# Editing a nanobody against a DUF6881 protein

The target is a DUF6881 domain-containing protein from Streptosporangiales.

Target sequence: MVWYLRVEWMQDFSEEPVDIYSEVGDDGYEVRKVEVFRDGRLQYADERREAGGTALSEAPVGSVAEIAAQEGFRPHVISEQEFEEMWTRAVAAEG

Starting nanobody, numbered sequentially rather than by an antibody scheme: QVQLQESGGGLVQPGGSLRLSCAASGFTISGYRLRWYRQAPGEEREFVAFINDTGSFTNYADSVKGRFTISRDNGKNTLYLQMNSLKPEDTAVYFCVAASPYLGTSWGQGTQVTVSS

Every verdict on binding comes from assessing a modelled interface, so structures and outcomes alike are computed, not measured.

## Step 1: A99→P

Problem: Is A99→P predicted to make the binder less effective than the baseline, here the starting design?

Solution: Yes, less effective, so the edit is dropped. In CDR3, A99 rests against target W9. Proline keeps that contact and adds target E16, but binder P101 trades W9 for Q70 and F73, and binder Y102 trades V7 for S57. The rigid ring may shift the loop into a poorer fit.

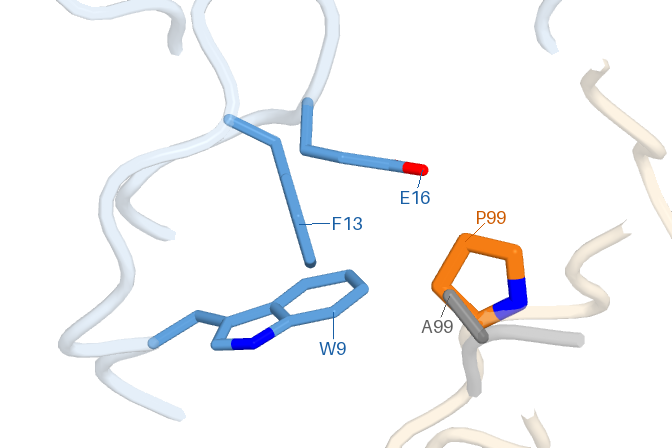
A99→P beside target W9, F13 and E16, with the old side chain gray, the new one orange and target residues blue. The close-ups each come from a single predicted structure, whose polar contacts are dashed; the text counts only contacts that most of the models share.

## Step 2: R33→A

Problem: Where do the predictions sort R33→A: stronger binder, weaker binder or no change?

Solution: Weaker binder, and the baseline stands. R33 in CDR1 forms salt bridges with target E16 and E35, despite the like charge of target K33 nearby. Alanine can make neither bridge, which probably explains why the model finds no reliable binding pose.

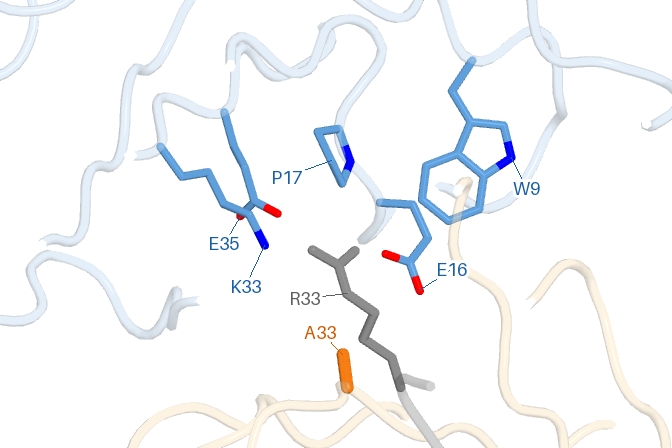
R33→A with target E16, K33 and E35.

## Step 3: G104→Q

Problem: If the binder carried G104→Q, would its predicted binding get stronger?

Solution: Yes, it would, and this variant becomes the baseline. G104 in CDR3 only grazes target F73. With glutamine there, the backbones of binder residues 104 and 102 both hydrogen-bond to target Q70. Replacing flexible glycine may steady the loop in a shape that suits those bonds.

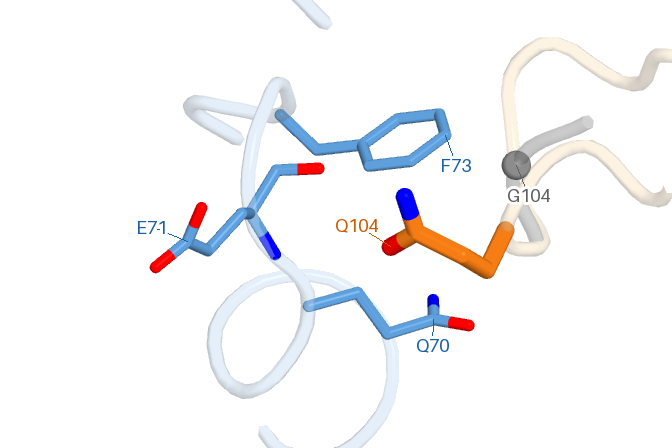
G104→Q with target Q70, E71 and F73.

## Step 4: Y102→I

Problem: Does Y102→I improve predicted recognition of the target?

Solution: No, recognition worsens sharply, and tyrosine stays. Y102 in CDR3 lies against target L5, V7, E30, V61 and I67 and hydrogen-bonds to S22 and E30. The isoleucine variant cannot be placed with confidence. Its short, branched side chain probably fills this largely hydrophobic site poorly, and it has no hydroxyl.

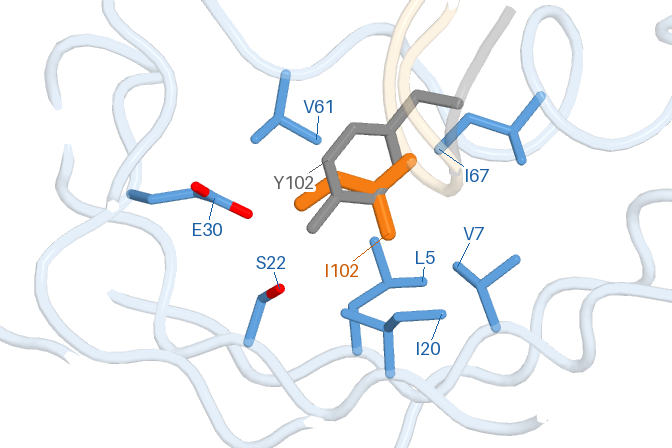
Y102→I with target L5, V7, S22, E30, V61 and I67.

## Step 5: G31→H

Problem: I need a binder at least as good as the baseline. Is G31→H expected to clear that bar?

Solution: No, it falls far short and is discarded. G31 in CDR1 just brushes target S57 and A59, and histidine leaves the pose uncertain. There may be little room for a side chain, or the loop may need glycine's backbone freedom.

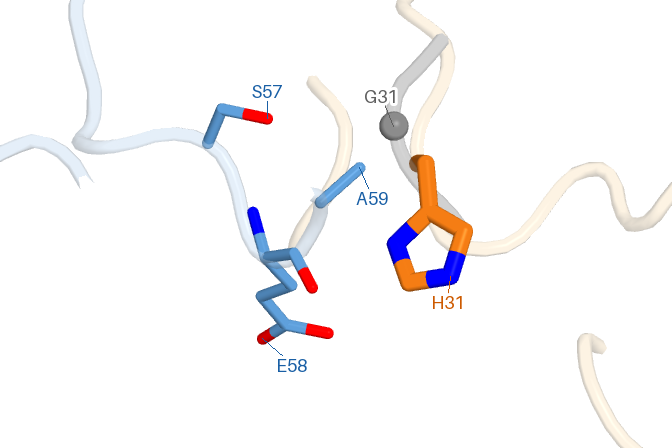
G31→H with target S57, E58 and A59.

## Step 6: L103→I

Problem: For predicted binding, is L103→I an upgrade or a downgrade?

Solution: A large downgrade, so leucine is kept. L103 in CDR3 has only glancing contact with target Q70 and F73, yet isoleucine yields no dependable pose. The contacts do not explain this, though branching next to the backbone could disturb the loop.

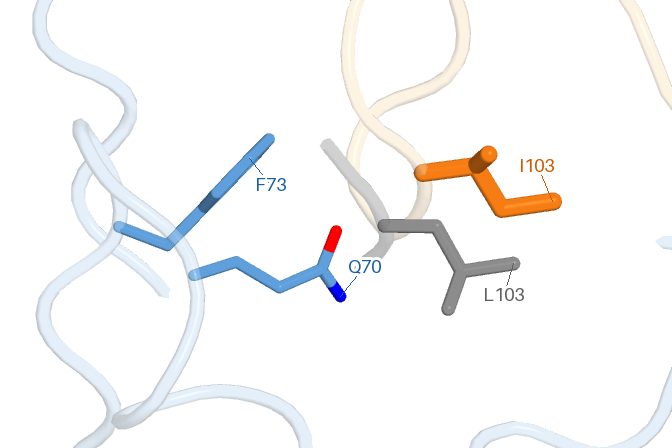
L103→I with target Q70 and F73.

## Step 7: F57→Y

Problem: Does F57→Y render the binder less effective in the predictions?

Solution: No, it is about equally effective, and the baseline is unchanged. Either ring at this CDR2 position lies against target G52 and G53, glycines that leave their backbone exposed to a flat side chain. The added hydroxyl finds no partner.

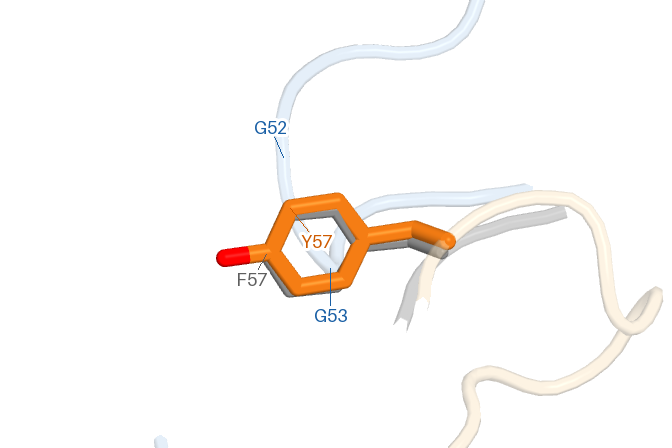
F57→Y with target G52 and G53.

## Step 8: P101→M

Problem: Which predicted bin fits P101→M: stronger, weaker or unchanged binding?

Solution: Much weaker, so the edit is set aside. P101 in CDR3 nestles against W9 and I20 on the target's strands. With methionine, no convincing complex emerges. Proline probably supplies both a compact hydrophobic surface and a fixed backbone bend, which a long, flexible residue cannot reproduce.

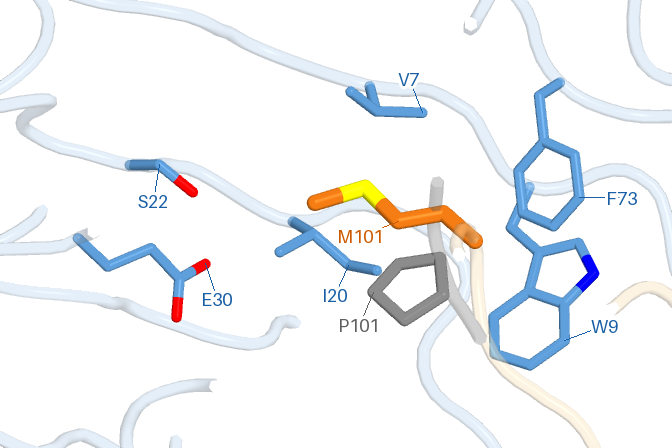
P101→M with target V7, W9, I20 and F73.

## Step 9: S100→Y

Problem: Would a binder carrying S100→Y be expected to bind more strongly?

Solution: No, predicted binding weakens greatly, and serine remains. S100 in CDR3 is only marginally in contact with target W9 and F73, and tyrosine makes the placement unreliable. The bulky ring may crowd the interface, so sparse contact need not mean spare room.

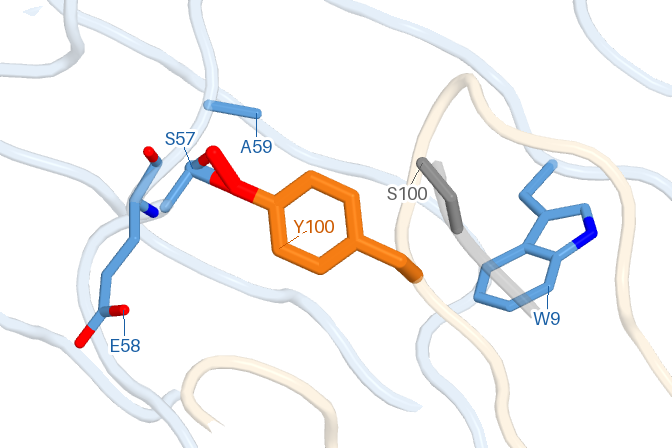
S100→Y with target W9, S57, E58 and A59.

## Step 10: F50→L

Problem: Does F50→L confer better recognition in the model?

Solution: No, recognition is far worse, and the baseline holds. F50 in CDR2 leans on target G53, while the leucine variant has no well-defined pose. Leucine is still hydrophobic, so the ring's reach or flat shape may be what counts.

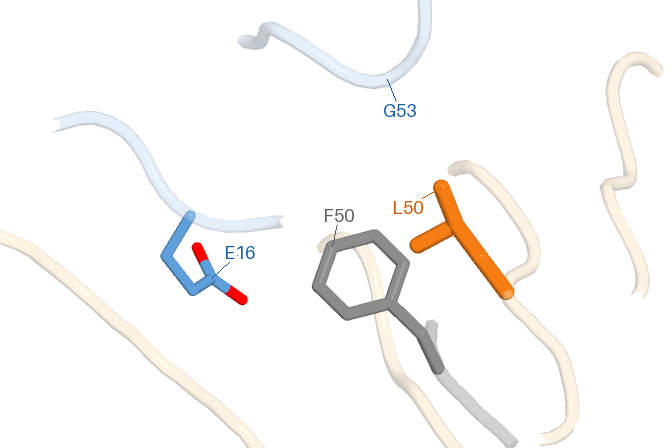
F50→L with target E16 and G53.

## Step 11: P101→I

Problem: Is the P101→I variant predicted at least to match the baseline?

Solution: No, it misses by a wide margin and is dropped. Like methionine, isoleucine gives no trustworthy pose in place of the CDR3 proline that meets target W9 and I20. Together, these results suggest that proline's shape matters beyond its hydrophobicity.

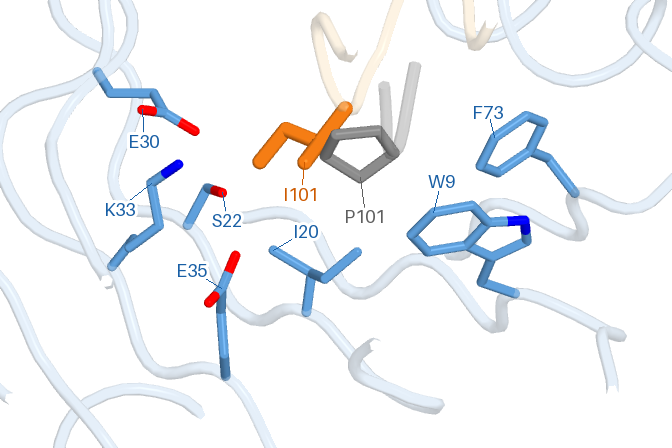
P101→I with target W9, I20 and F73.

## Step 12: Y102→F

Problem: Do the predictions make Y102→F an upgrade or a downgrade?

Solution: A downgrade, so the baseline stays. Phenylalanine retains target V7, V61, I67 and the backbone bond to Q70, and adds I20. However, it loses L5 and both hydrogen bonds to S22 and E30, which points to the hydroxyl's value. Elsewhere, binder R33 and T54 stop packing against target E16 and E58, respectively.

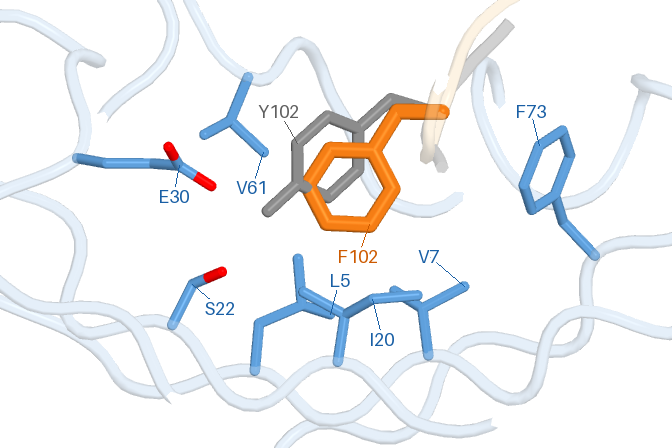
Y102→F with target V7, I20, S22, E30 and V61.

## Step 13: N52→F

Problem: Is N52→F expected to leave the binder less effective?

Solution: Yes, far less effective, and asparagine is retained. N52 in CDR2 sits against target G53, and with phenylalanine the model cannot settle on a pose. A large nonpolar ring probably fits badly where a small polar group approaches the target's backbone.

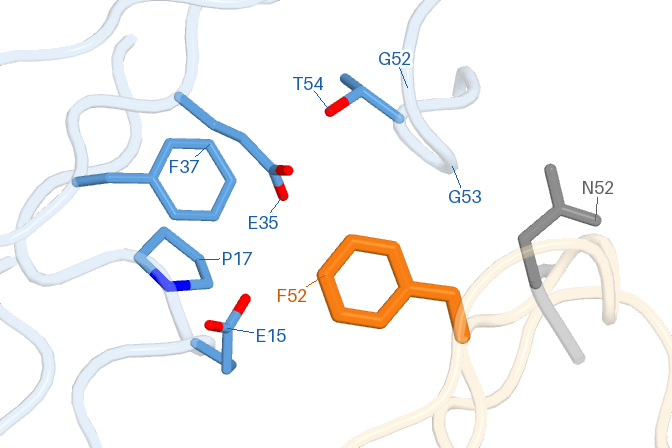
N52→F with target G52, G53 and T54.

## Step 14: R33→K

Problem: Sort R33→K by predicted binding: stronger, weaker or the same?

Solution: Much weaker, so arginine stays. Lysine preserves the positive charge in CDR1 but, like alanine, gives no credible pose. Charge alone seems insufficient: bridging target E16 and E35 together may take arginine's longer reach and broad guanidinium group.

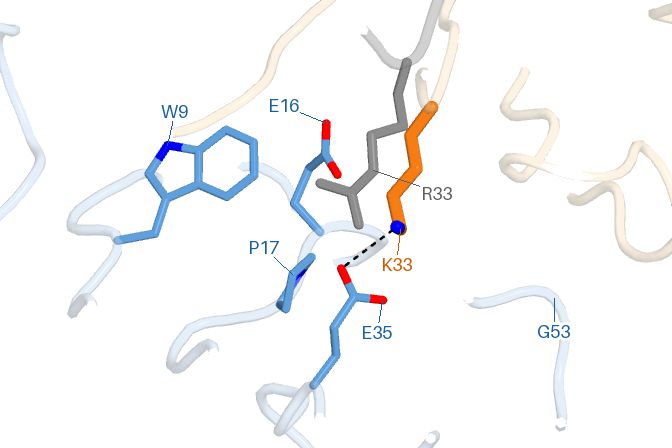
R33→K with target W9, E16 and E35.

## Step 15: T105→V

Problem: If the binder carried T105→V, would modelled binding strengthen?

Solution: No, it would weaken greatly, and the edit is discarded. T105 in CDR3 touches target F13. Valine keeps that contact and adds target W9, while binder R33 loses its packing against target E16. These small shifts do not account for so large a drop, though threonine's hydroxyl may help shape the loop.

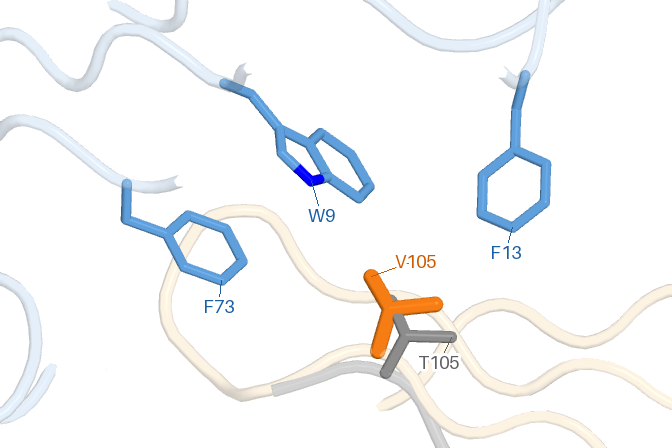
T105→V with target W9, F13 and F73.

## Step 16: Y102→M

Problem: Is Y102→M predicted to improve recognition of the target?

Solution: No, recognition worsens, and the baseline is kept. Methionine contacts target L5, V7 and I20 and preserves the backbone bond to Q70, but gives up V61, I67 and the hydrogen bonds to S22 and E30. Binder R33 and T54 lose the same packing as with phenylalanine. All three replacements suggest that this site prefers a ring tipped with a hydroxyl.

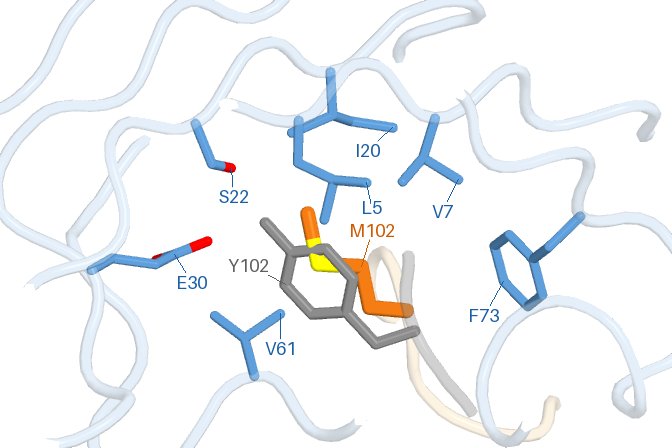
Y102→M with target L5, V7, I20, S22 and E30.

## Step 17: R35→K

Problem: I need predicted binding no worse than the baseline's. Does R35→K clear that bar?

Solution: Yes, and far surpasses it, becoming the new baseline. R35 in CDR1 forms salt bridges with target E15 and E16 and packs against E16. Lysine keeps all of this and also packs against target F13 and E15, while binder Y37 gains contact with E15.

In CDR2, binder F50 and N52 stop packing against target G53, but N52 now hydrogen-bonds to its backbone, and binder T54 reaches target A55. The slimmer lysine may let the surfaces settle together better while still pairing with the acidic loop.

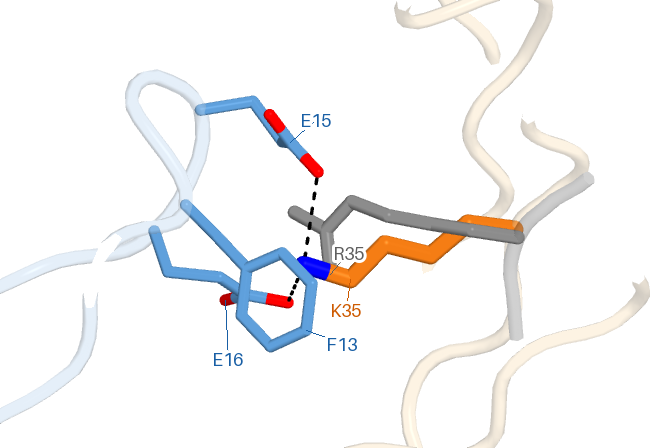
R35→K with target F13, E15 and E16.

## Step 18: G31→D

Problem: Is G31→D a predicted upgrade or downgrade?

Solution: A large downgrade, so glycine remains. Aspartate turns this CDR1 position's faint contact with target A59 into real packing. However, binder D53 loses target S57, binder T54 loses A55, and binder N74 loses its hydrogen bond to E58. As with histidine, adding a side chain may disrupt the fit against this target loop.

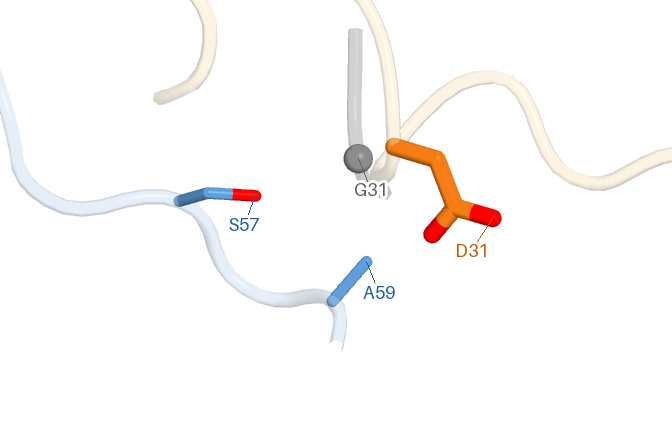
G31→D with target S57 and A59.

## What the target wants from a binder

The best design carries G104→Q + R35→K. It is predicted to bind far better than the start, with a confidently modelled interface.

Final sequence: QVQLQESGGGLVQPGGSLRLSCAASGFTISGYRLKWYRQAPGEEREFVAFINDTGSFTNYADSVKGRFTISRDNGKNTLYLQMNSLKPEDTAVYFCVAASPYLQTSWGQGTQVTVSS

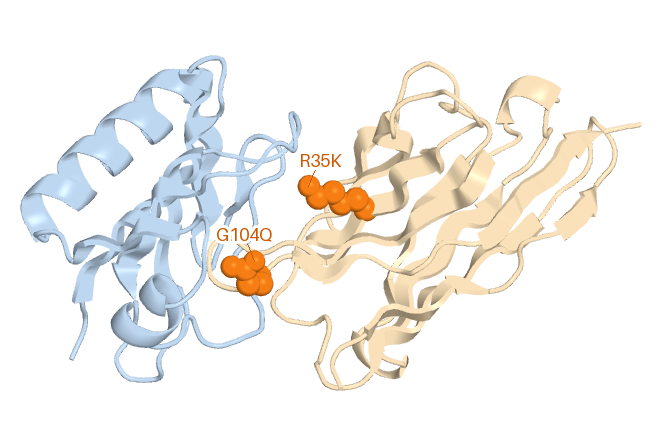
The final complex, with the target pale blue, the binder pale orange and side chains that differ from the start as orange spheres.

The predictions favor specific positive side chains against the target's acidic residues: arginine at binder position 33 for E16 and E35, and lysine at 35 for E15 and E16. The same arginine-to-lysine swap hurts at one position and helps at the other.

In CDR3, they favor proline at 101 against target W9 and I20, and tyrosine at 102, whose ring meets a hydrophobic patch while its hydroxyl bonds to S22 and E30. Glutamine at 104 supports backbone bonds to target Q70 and, in the final model, bonds to the backbone of E71. Binder K35, Y37, V97, T105 and W107 gather around target F13, although Y37, V97 and W107 are untested.

Near target G52 and G53, the models prefer phenylalanine at binder position 50 and a small polar asparagine at 52, and accept either phenylalanine or tyrosine at 57.

They argue against a side chain at binder G31, proline at A99, bulk at S100 or N52, and even the conservative-looking L103→I and T105→V. On this target, an added contact does not ensure better predicted binding, and residues with little direct contact can still be hard to replace.